A histidine on a loop, set beside a patch of isoleucine, leucine and valine side chains, marked the binding site on the ascorbate-specific PTS system EIIA component. The binder was a helical miniprotein of 94 residues. All structures and binding effects described here were computed, and none was measured.

Target sequence: MLDVLLTEKTVQVRSRVGDWVEAIRIASNPLVADGSVTGGYVQSMIDNVKSLGPYIVIVPQIAIPHARPEQGVKKLSMSMLCLENPVSFSEKEEHQVRLVIVLAAIDHEQHLQALSELVTLLADEDKVVQIMSASTSEEVLSVVHGA

Starting binder: SPVDPGTPEGREKLRRFSLRMYMALNIFKYYYVEEHGADAEELKELEEILGRILEKLMEAYKNGESVREVAREAVKQFDEDDGKLLLKLIVEAQ

This is the structural model for those sequences.
């Protein structure tokens, strides 16, 4: 499933971004461009972090922004933004992020399957190090598709 | 088998396991907030529950006890569907 969702079109490598709001917008851009999510969905993800704090930082370095699918998900999609320099989701060291993954789903079972596959990938510390060391989206995809 | 925190290998095993369980619990939190909604107080309560589960999983792992069986008991505090998901995520992260 990840090898279908994460493609040259949805994976980006960048040196840095200005702040966490920009990180979420940049990570989401490919999904807005192909109609998978609306601009409203992107704003809802940002609003959730403002309201609840950065609970979507799932481990140091990795965030999975999300919002309720009725707020603008059109189809199952995933994007990944890899940053060479971290962006701060808060002043806390554990909220410094280099990997921003947007997972958008409306089918409950496909959503749970995508989360399951994402756990399998992210639990492999060696693969995560390889993704964070990548200079190009092709390098990232080589690691992901080898999963 | 138990993990010996007095050795470098044991400390590394504990660190890796802790990170994997922390990740699994946070992905469940992500799902829970999406599925049920939460205000800031409800989120804090969920984080406290998951923190206590993490402590139990870490103790089981350190002592060579079954992480799966400790998780199976711990997830009963959630409804059936949520508990099934959390158990799945813990097992897959193990």
């Amino acid at each position: 499933m990840l090898d279908v969702l994460l493609t040259e079109k949805t994976v980006q490598v960048r040196s840095r971004v200005g702040d966490w709001v920009e990180a979420i917008r940049i990570a989401s851009n490919p999904l807005v461009a192909d109609g998978s999510v609306t601009g409203g969905y992107v704003q809802s993800m940002i609003d959730n972090v403002k309201s609840l704090g950065p609970y979507i930082v799932i481990v140091p370095q990795i965030a999975i922004p999300h919002a309720r699918p009725e707020q603008g998900v059109k189809k199952l999609s995933m994007s990944m933004l890899c940053l060479e320099n971290p962006v701060s989701f808060s002043e806390k060291e554990e909220h410094q992020v280099r990997l921003v993954i947007v997972l958008a789903a409306i089918d409950h079972e496909q959503h749970l399957q995508a989360l399951s596959e994402l756990v399998t990938l992210l639990a492999d510390e060696d693969k995560v190090v390889q993704i964070m060391s990548a200079s190009t989206s092709e390098e990232v995809l080589s690691v992901v598709h080898g999963a | 088998s138990p993990v010996d925190p007095g050795t470098p290998e044991g400390r590394e095993k504990l660190r890796r396991f802790s990170l994997r369980m922390y990740m699994a619990l946070n992905i469940f939190k992500y799902y829970y907030v999406e599925e049920h909604g939460a205000d800031a107080e409800e989120l804090k309560e969920l984080e406290e529950i998951l923190g206590r589960i993490l402590e139990k999983l870490m103790e089981a792992y350190k002592n060579g006890e079954s992480v799966r069986e400790v998780a199976r008991e711990a997830v009963k505090q959630f409804d059936e569907d949520d508990g099934k998901l959390l158990l799945k995520l813990i097992v897959e992260a193990q």

The binder's first helix ran from that histidine, target His66, across the hydrophobic patch to target Glu125, with helices 2 and 4 adding contacts. Each variant was made from and compared with the current lead, initially the starting binder. All substitutions were in the binder.

## Glu92→Asn

Glu92, on helix 4, hydrogen-bonded to target Ser116. Substituting asparagine yielded a binder predicted to grip about as firmly as the current lead, which was retained. Asn92 bonded to the backbone of the same serine, and binder Tyr30 gained a hydrogen bond to target His66. Either polar side chain apparently served here.

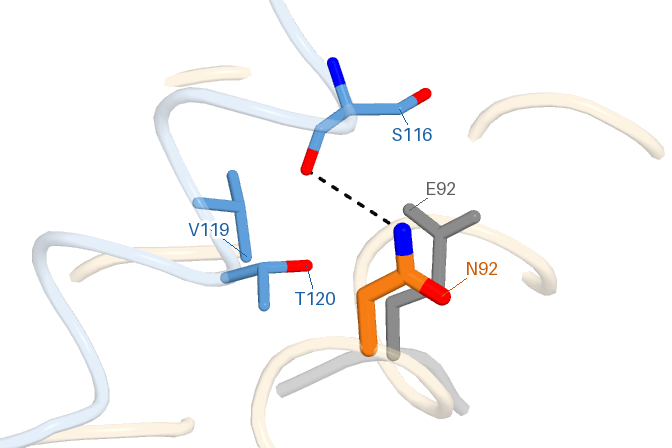
Glu92→Asn, with the old side chain in gray, the new one in orange, and target Ser116, Val119 and Thr120 in blue. Throughout, dashed lines are the polar contacts of just the one model drawn; only those that persist from model to model count as bonds in the text.

## Asn26→His

Asn26, on helix 1, lay against target Ile58 and hydrogen-bonded to its backbone. The histidine variant showed a large loss in computed affinity and was dropped. His26 still touched the isoleucine, but the bond was gone. A backbone partner demands precise geometry, which the bulkier ring probably could not supply.

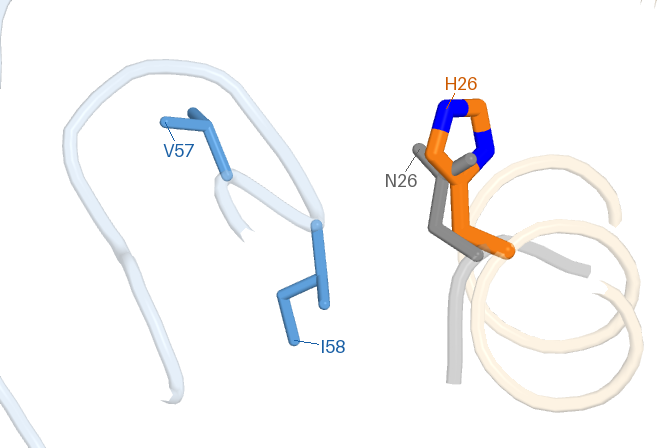
Asn26→His beside target Val57 and Ile58.

## Met23→Gln

Met23, on helix 1, sat among target Val59, Val119, Leu122 and Ala123. With glutamine there, the binder was expected to bind far less tightly, and the current lead stood. The variant could not be placed reliably on the target. Glutamine resembles methionine in size, so the likely cost was burying a polar amide among nonpolar groups.

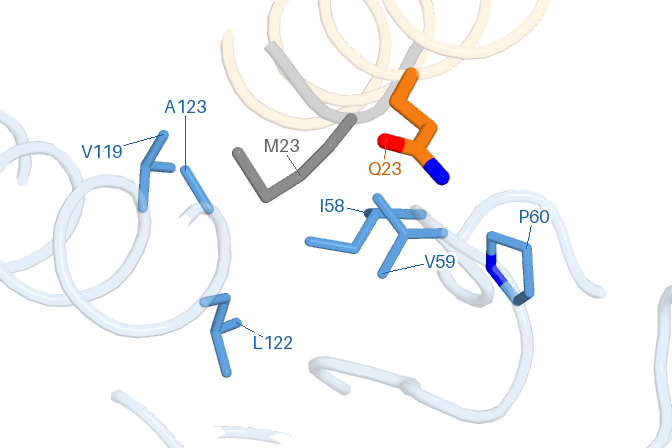
Met23→Gln with target Val59, Val119, Leu122 and Ala123.

## Met23→Phe

Phenylalanine next replaced the same methionine in its hydrophobic hollow. The predicted outcome was a large loss of binding, and the variant was set aside. Phe23 reached target Ile58 but left Ala123, while binder Ile27 lost contact with target Ile64. The rigid ring may have crowded the packing around it.

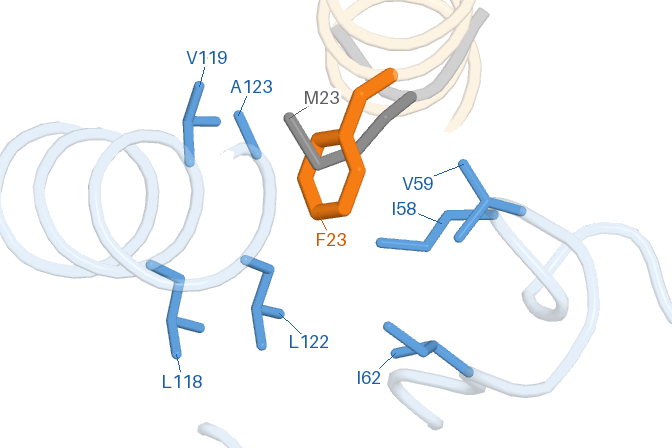
Met23→Phe among target Ile58, Val59, Val119 and Leu122.

## Glu34→Asn and Glu35→Lys

Near the end of helix 1, Glu34 rested on target Pro69, while Glu35 only grazed target Arg68 and His108. The prediction for this pair was essentially no change, and neither was kept. Asn34 contacted target His66, Ala67 and Arg68, hydrogen-bonding with the arginine, whereas Lys35 stayed peripheral. Binder Tyr30 traded target Leu115 for Ile56, so gains and losses may have balanced.

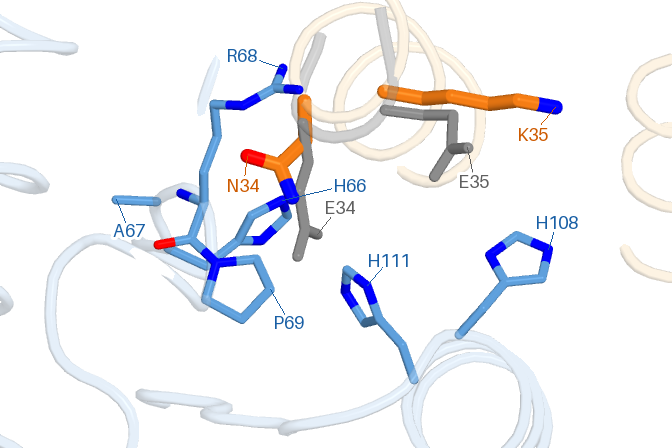
Glu34→Asn and Glu35→Lys near target His66, Arg68, Pro69 and His108.

## Lys88→Tyr

Lys88, on helix 4, made only glancing contact with target Gln113 and Ser116. Swapping in tyrosine left a binder predicted to be about equally good, so lysine stayed. Tyr88 leaned on target Ser116 and hydrogen-bonded to it, while binder Ile27 lost target Ile64. A bond at the rim competes with water and probably added little.

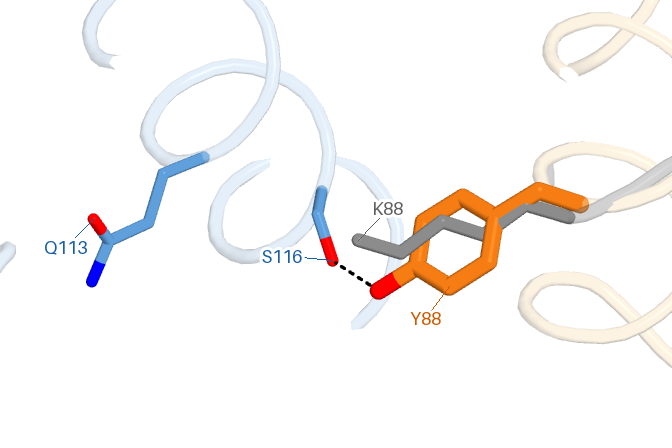
Lys88→Tyr beside target Gln113 and Ser116.

## Tyr22→Ser and Glu35→Gly

On helix 1, Tyr22 lay against target Val59, and Glu35 skimmed target Arg68 and His108. Serine and glycine in their places gave a modelled grip about as firm as that of the current lead, which remained. Both new residues scarcely reached the target, and nearby contacts rearranged, with binder Met23 exchanging target Val119 for Ile58. The ring at position 22 appeared dispensable, at least in this pairing.

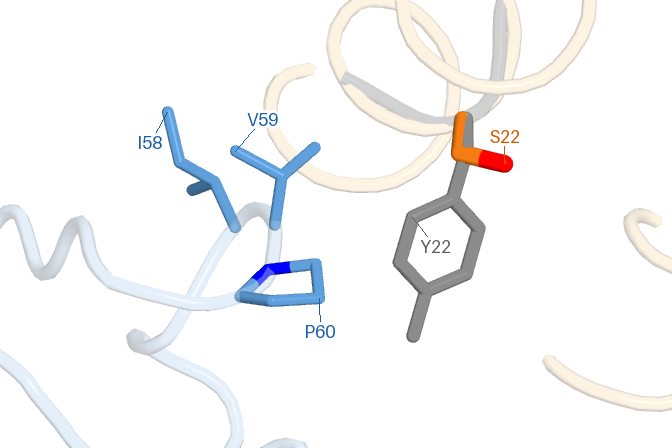
Tyr22→Ser near target Ile58, Val59 and Pro60.

## Arg20→Tyr and Ile27→Gln

Also on helix 1, Arg20 touched target Ala123, and Ile27 nestled among target Ile58, Ile64, Leu115 and Val119. The double variant lost predicted affinity and was discarded. The binder sat differently, with Tyr20 on target Val119 and Gln27 on target Leu112. A polar group in the central patch may have driven the move, although the substitutions were not tested separately.

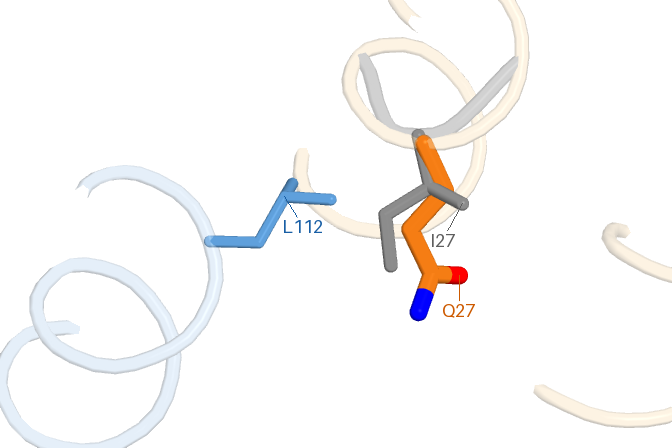
Ile27→Gln near target Leu112, with the old binder superimposed on the new pose.

## Met23→Val

Met23 still spanned target Val59, Val119, Leu122 and Ala123. With the smaller valine, the binder was expected to bind more tightly, and this variant became the current lead. Val23 touched target Leu122 and Ala123. Elsewhere, binder Leu19, Ile27 and Leu89 gained contacts with target Glu125, Leu118 and Ser116, respectively. A compact nonpolar residue plausibly let the helices settle closer, avoiding both the polarity of glutamine and the bulk of phenylalanine.

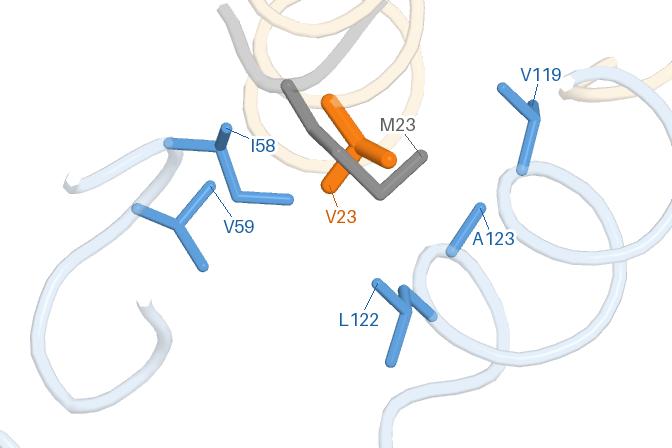
Met23→Val among target Val59, Val119, Leu122 and Ala123.

## Ile27→His and Tyr30→Gln

Ile27 now counted target Leu118 among its hydrophobic partners. A turn further along, Tyr30 contacted target Ile64, His66 and Leu115. The computed outcome of substituting histidine and glutamine was a severe loss of binding, and both were rejected. No dependable arrangement of the complex emerged. Together, the substitutions probably made the central face of the helix too polar.

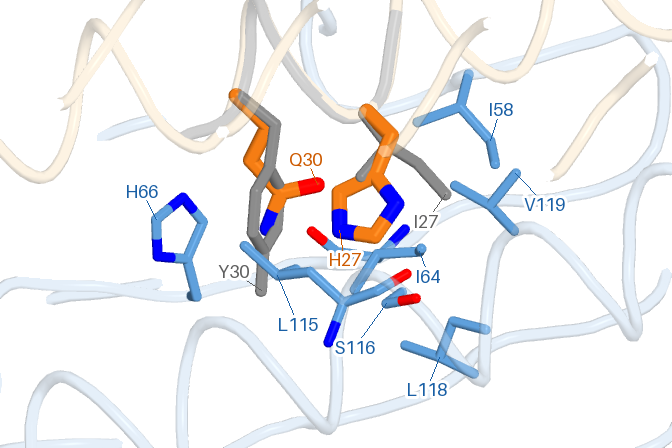
Ile27→His and Tyr30→Gln near target Ile58, Ile64, His66 and Leu115, with the variant superimposed on the earlier design's pose.

## Ile27→Phe

Phenylalanine alone replaced Ile27, which touched target Ile58, Ile64, Leu115, Leu118 and Val119. In short, much worse binding was predicted, and isoleucine stayed. Phe27 kept all those partners and added target Leu122, although binder Glu34 lost its backbone hydrogen bond to target Arg68. The contacts did not readily explain so large a loss, but the ring may have wedged the helix out of position.

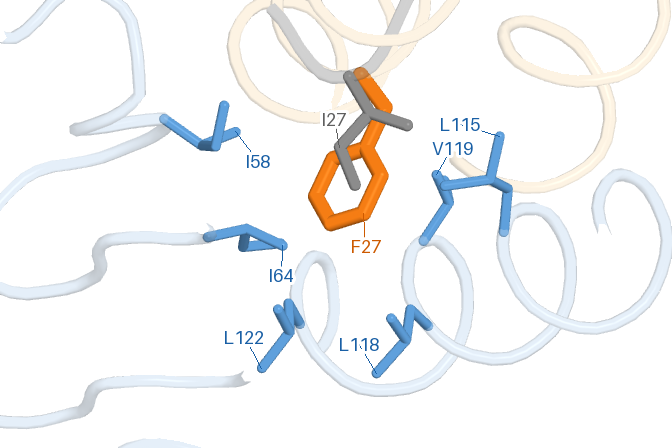
Ile27→Phe among target Ile58, Ile64, Leu115 and Leu122.

## Lys29→Tyr

Lys29, on helix 1, merely brushed target Tyr55. Swapping in tyrosine left a weaker predicted binder, which was not kept. Tyr29 found no lasting partner on the target. New hydrogen bonds formed elsewhere, but binder Ile27 lost target Ile64 and Leu118, and binder Tyr31 lost target Leu115. The harm therefore seemed indirect, arising from looser central packing.

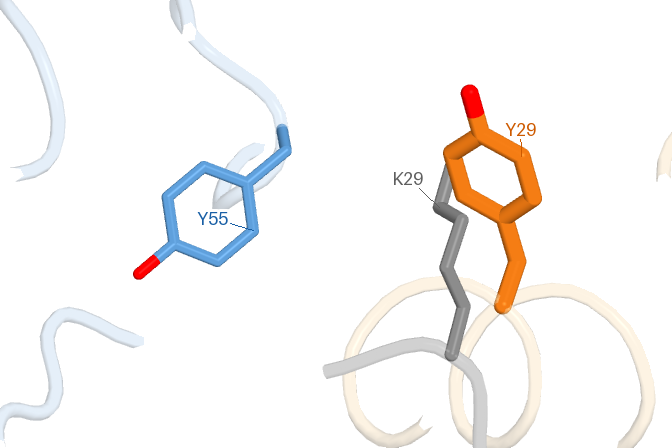
Lys29→Tyr beside target Tyr55.

## Ile27→Trp

Tryptophan took the place of Ile27 in the aliphatic cluster around target Ile64 and Leu115. This yielded a binder predicted to grip far less firmly, leaving the current lead unchanged. Trp27 gained target Leu122 but lost Leu118. Binder Arg15 lost its salt bridge to target Glu125, and binder Arg20 parted from target Ala123. As with phenylalanine, excess bulk probably displaced the helix.

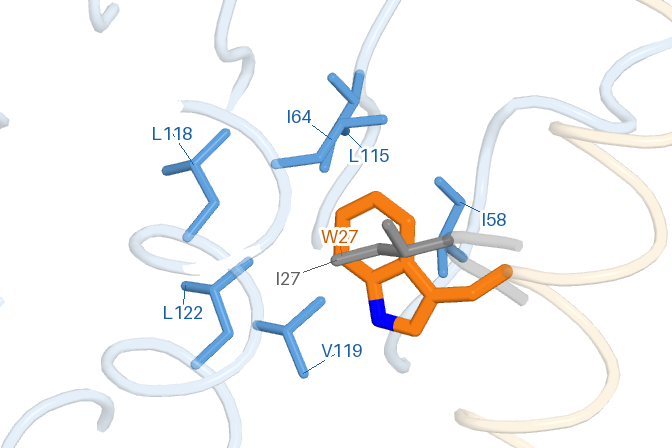
Ile27→Trp among target Ile64, Leu115, Leu118 and Leu122.

## Val23→Trp

Val23 rested against target Leu122 and Ala123. The tryptophan variant showed a steep fall in computed affinity and was dropped. Trp23 lay on target Ile58 and Val59 instead, while binder Ile27 lost target Ile58 and binder Arg16 lost its salt bridge to target Glu125. The hollow again appeared too small for an aromatic ring.

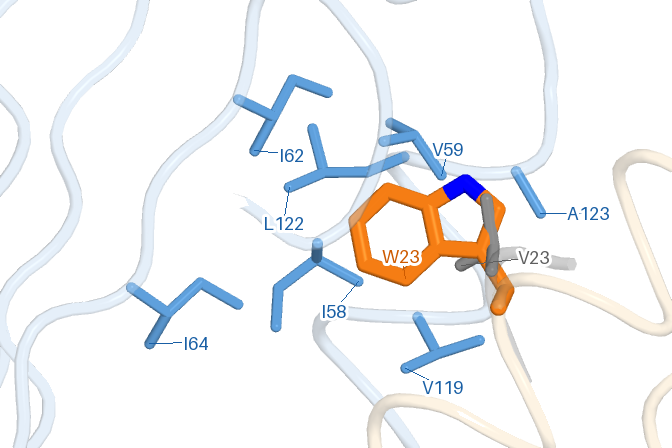
Val23→Trp with target Ile58, Val59, Leu122 and Ala123.

## Leu85→Phe

Leu85, on helix 4, touched target Leu112. With phenylalanine, the binder was expected to bind more tightly, and the variant became the current lead. Phe85 kept that contact and extended to target Leu115. Contacts on helix 1 also shifted, with binder Glu34 leaving target His66 for His111. This position apparently had room for a ring to cover more nonpolar surface.

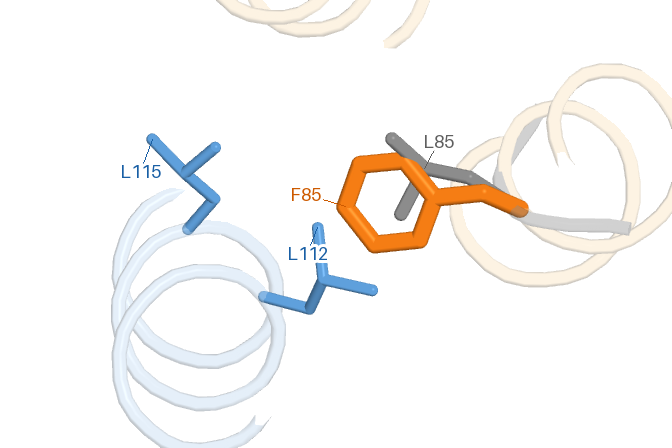
Leu85→Phe beside target Leu112 and Leu115.

## Tyr30→Leu and Ala40→Ile

Tyr30 contacted target Ile64, His66 and Leu115 and hydrogen-bonded to the backbone of target Leu103. Ala40, on helix 2, hardly reached target Leu52. The predicted outcome of the paired substitutions was improved binding, and both were carried forward. Leu30 settled among target Tyr55, Ile56, Ile58 and Ile64, while Ile40 pressed against target Leu52. Better hydrophobic fit probably outweighed the lost hydrogen bond, although neither substitution could be credited alone.

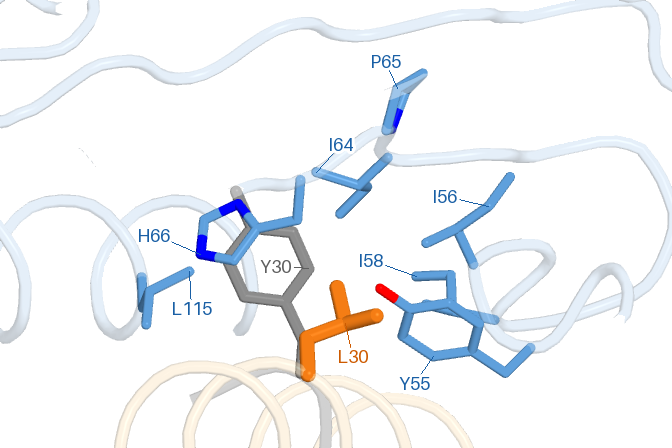
Tyr30→Leu among target Tyr55, Ile56, Ile58 and Ile64.

## Leu19→Lys and Glu34→Phe

On helix 1, Leu19 touched target Val59 and Glu125. Glu34 lay by target Pro69 and hydrogen-bonded to target His66, His111 and, through its own backbone, Arg68. The prediction for lysine and phenylalanine was little or no change, so the current lead stood. Lys19 gave up the valine contact for a salt bridge with target Glu125. Phe34 kept the backbone bond and lay against both histidines. Polar and nonpolar contacts may have been exchanged at roughly equal value.

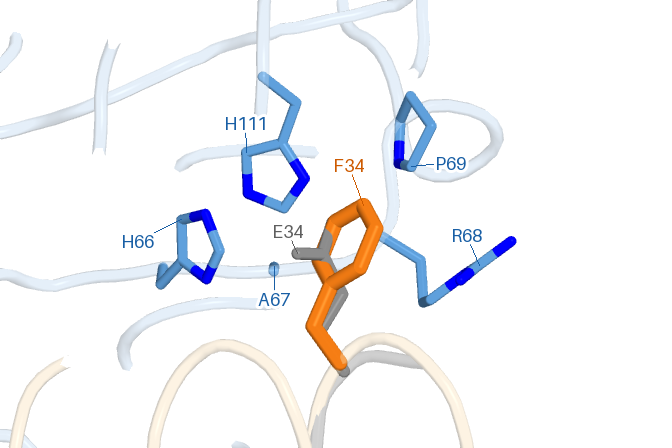
Glu34→Phe near target His66, Arg68, Pro69 and His111.

## Tyr31→Glu and Leu89→Pro

Tyr31, on helix 1, touched target Leu112, and Leu89, on helix 4, touched target Ser116 and Val119. Swapping in glutamate and proline left a much weaker predicted binder, which was discarded. Glu31 hydrogen-bonded to target His66 and His111, Pro89 retained only the valine contact, and binder Ile27 lost target Leu115 and Leu118. Partly burying a charge, distorting a helix with proline, or both could have been responsible.

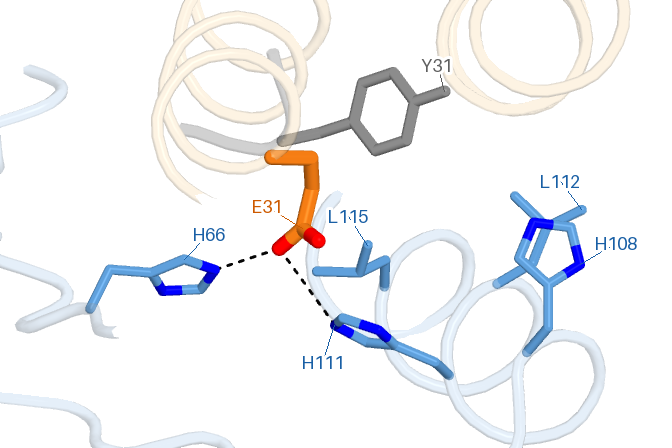
Tyr31→Glu near target His66, His111, Leu112 and Leu115.

## What the predictions favored

The best design carried Met23→Val, Tyr30→Leu, Ala40→Ile and Leu85→Phe. It was predicted to bind far better than the start, and its interface was modelled with confidence.

Final binder: SPVDPGTPEGREKLRRFSLRMYVALNIFKLYYVEEHGADIEELKELEEILGRILEKLMEAYKNGESVREVAREAVKQFDEDDGKFLLKLIVEAQ

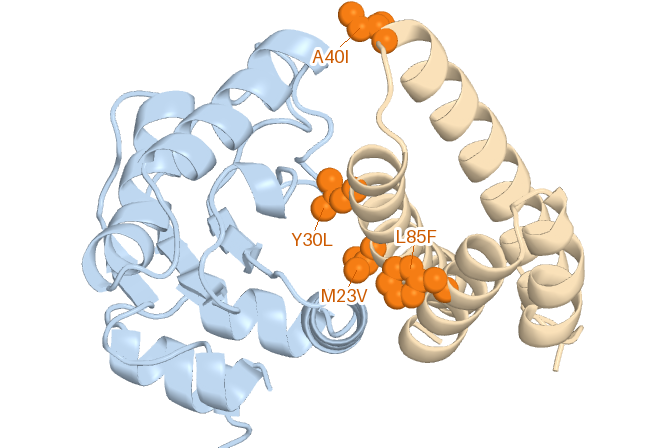
The final complex, with the target in pale blue, the binder in pale orange, and side chains that differ from the start as orange spheres.

The predictions favored a stripe of aliphatic side chains on binder helix 1: Val23 against target Val119 and Leu122, Ile27 in the central patch, and Leu30 against the target loop bearing Tyr55 and Ile58. Beside them, binder Asn26 supplied a hydrogen bond to the target backbone that histidine did not reproduce. Added nonpolar bulk suited the flanks, with Phe85 over target Leu112 and Leu115, and Ile40, tested only together with Leu30, on target Leu52. Binder positions 19, 22, 34, 35, 88 and 92 tolerated the substitutions tried, but new polar contacts there brought no clear predicted gain.

The predictions disfavored aromatic rings at binder positions 23 and 27, glutamine at 23 and tyrosine at 29. They also went against the paired substitutions that put a polar residue at 27, or glutamate at 31 with proline at 89. Above all, they favored compact nonpolar side chains that fitted the center of the site without crowding it.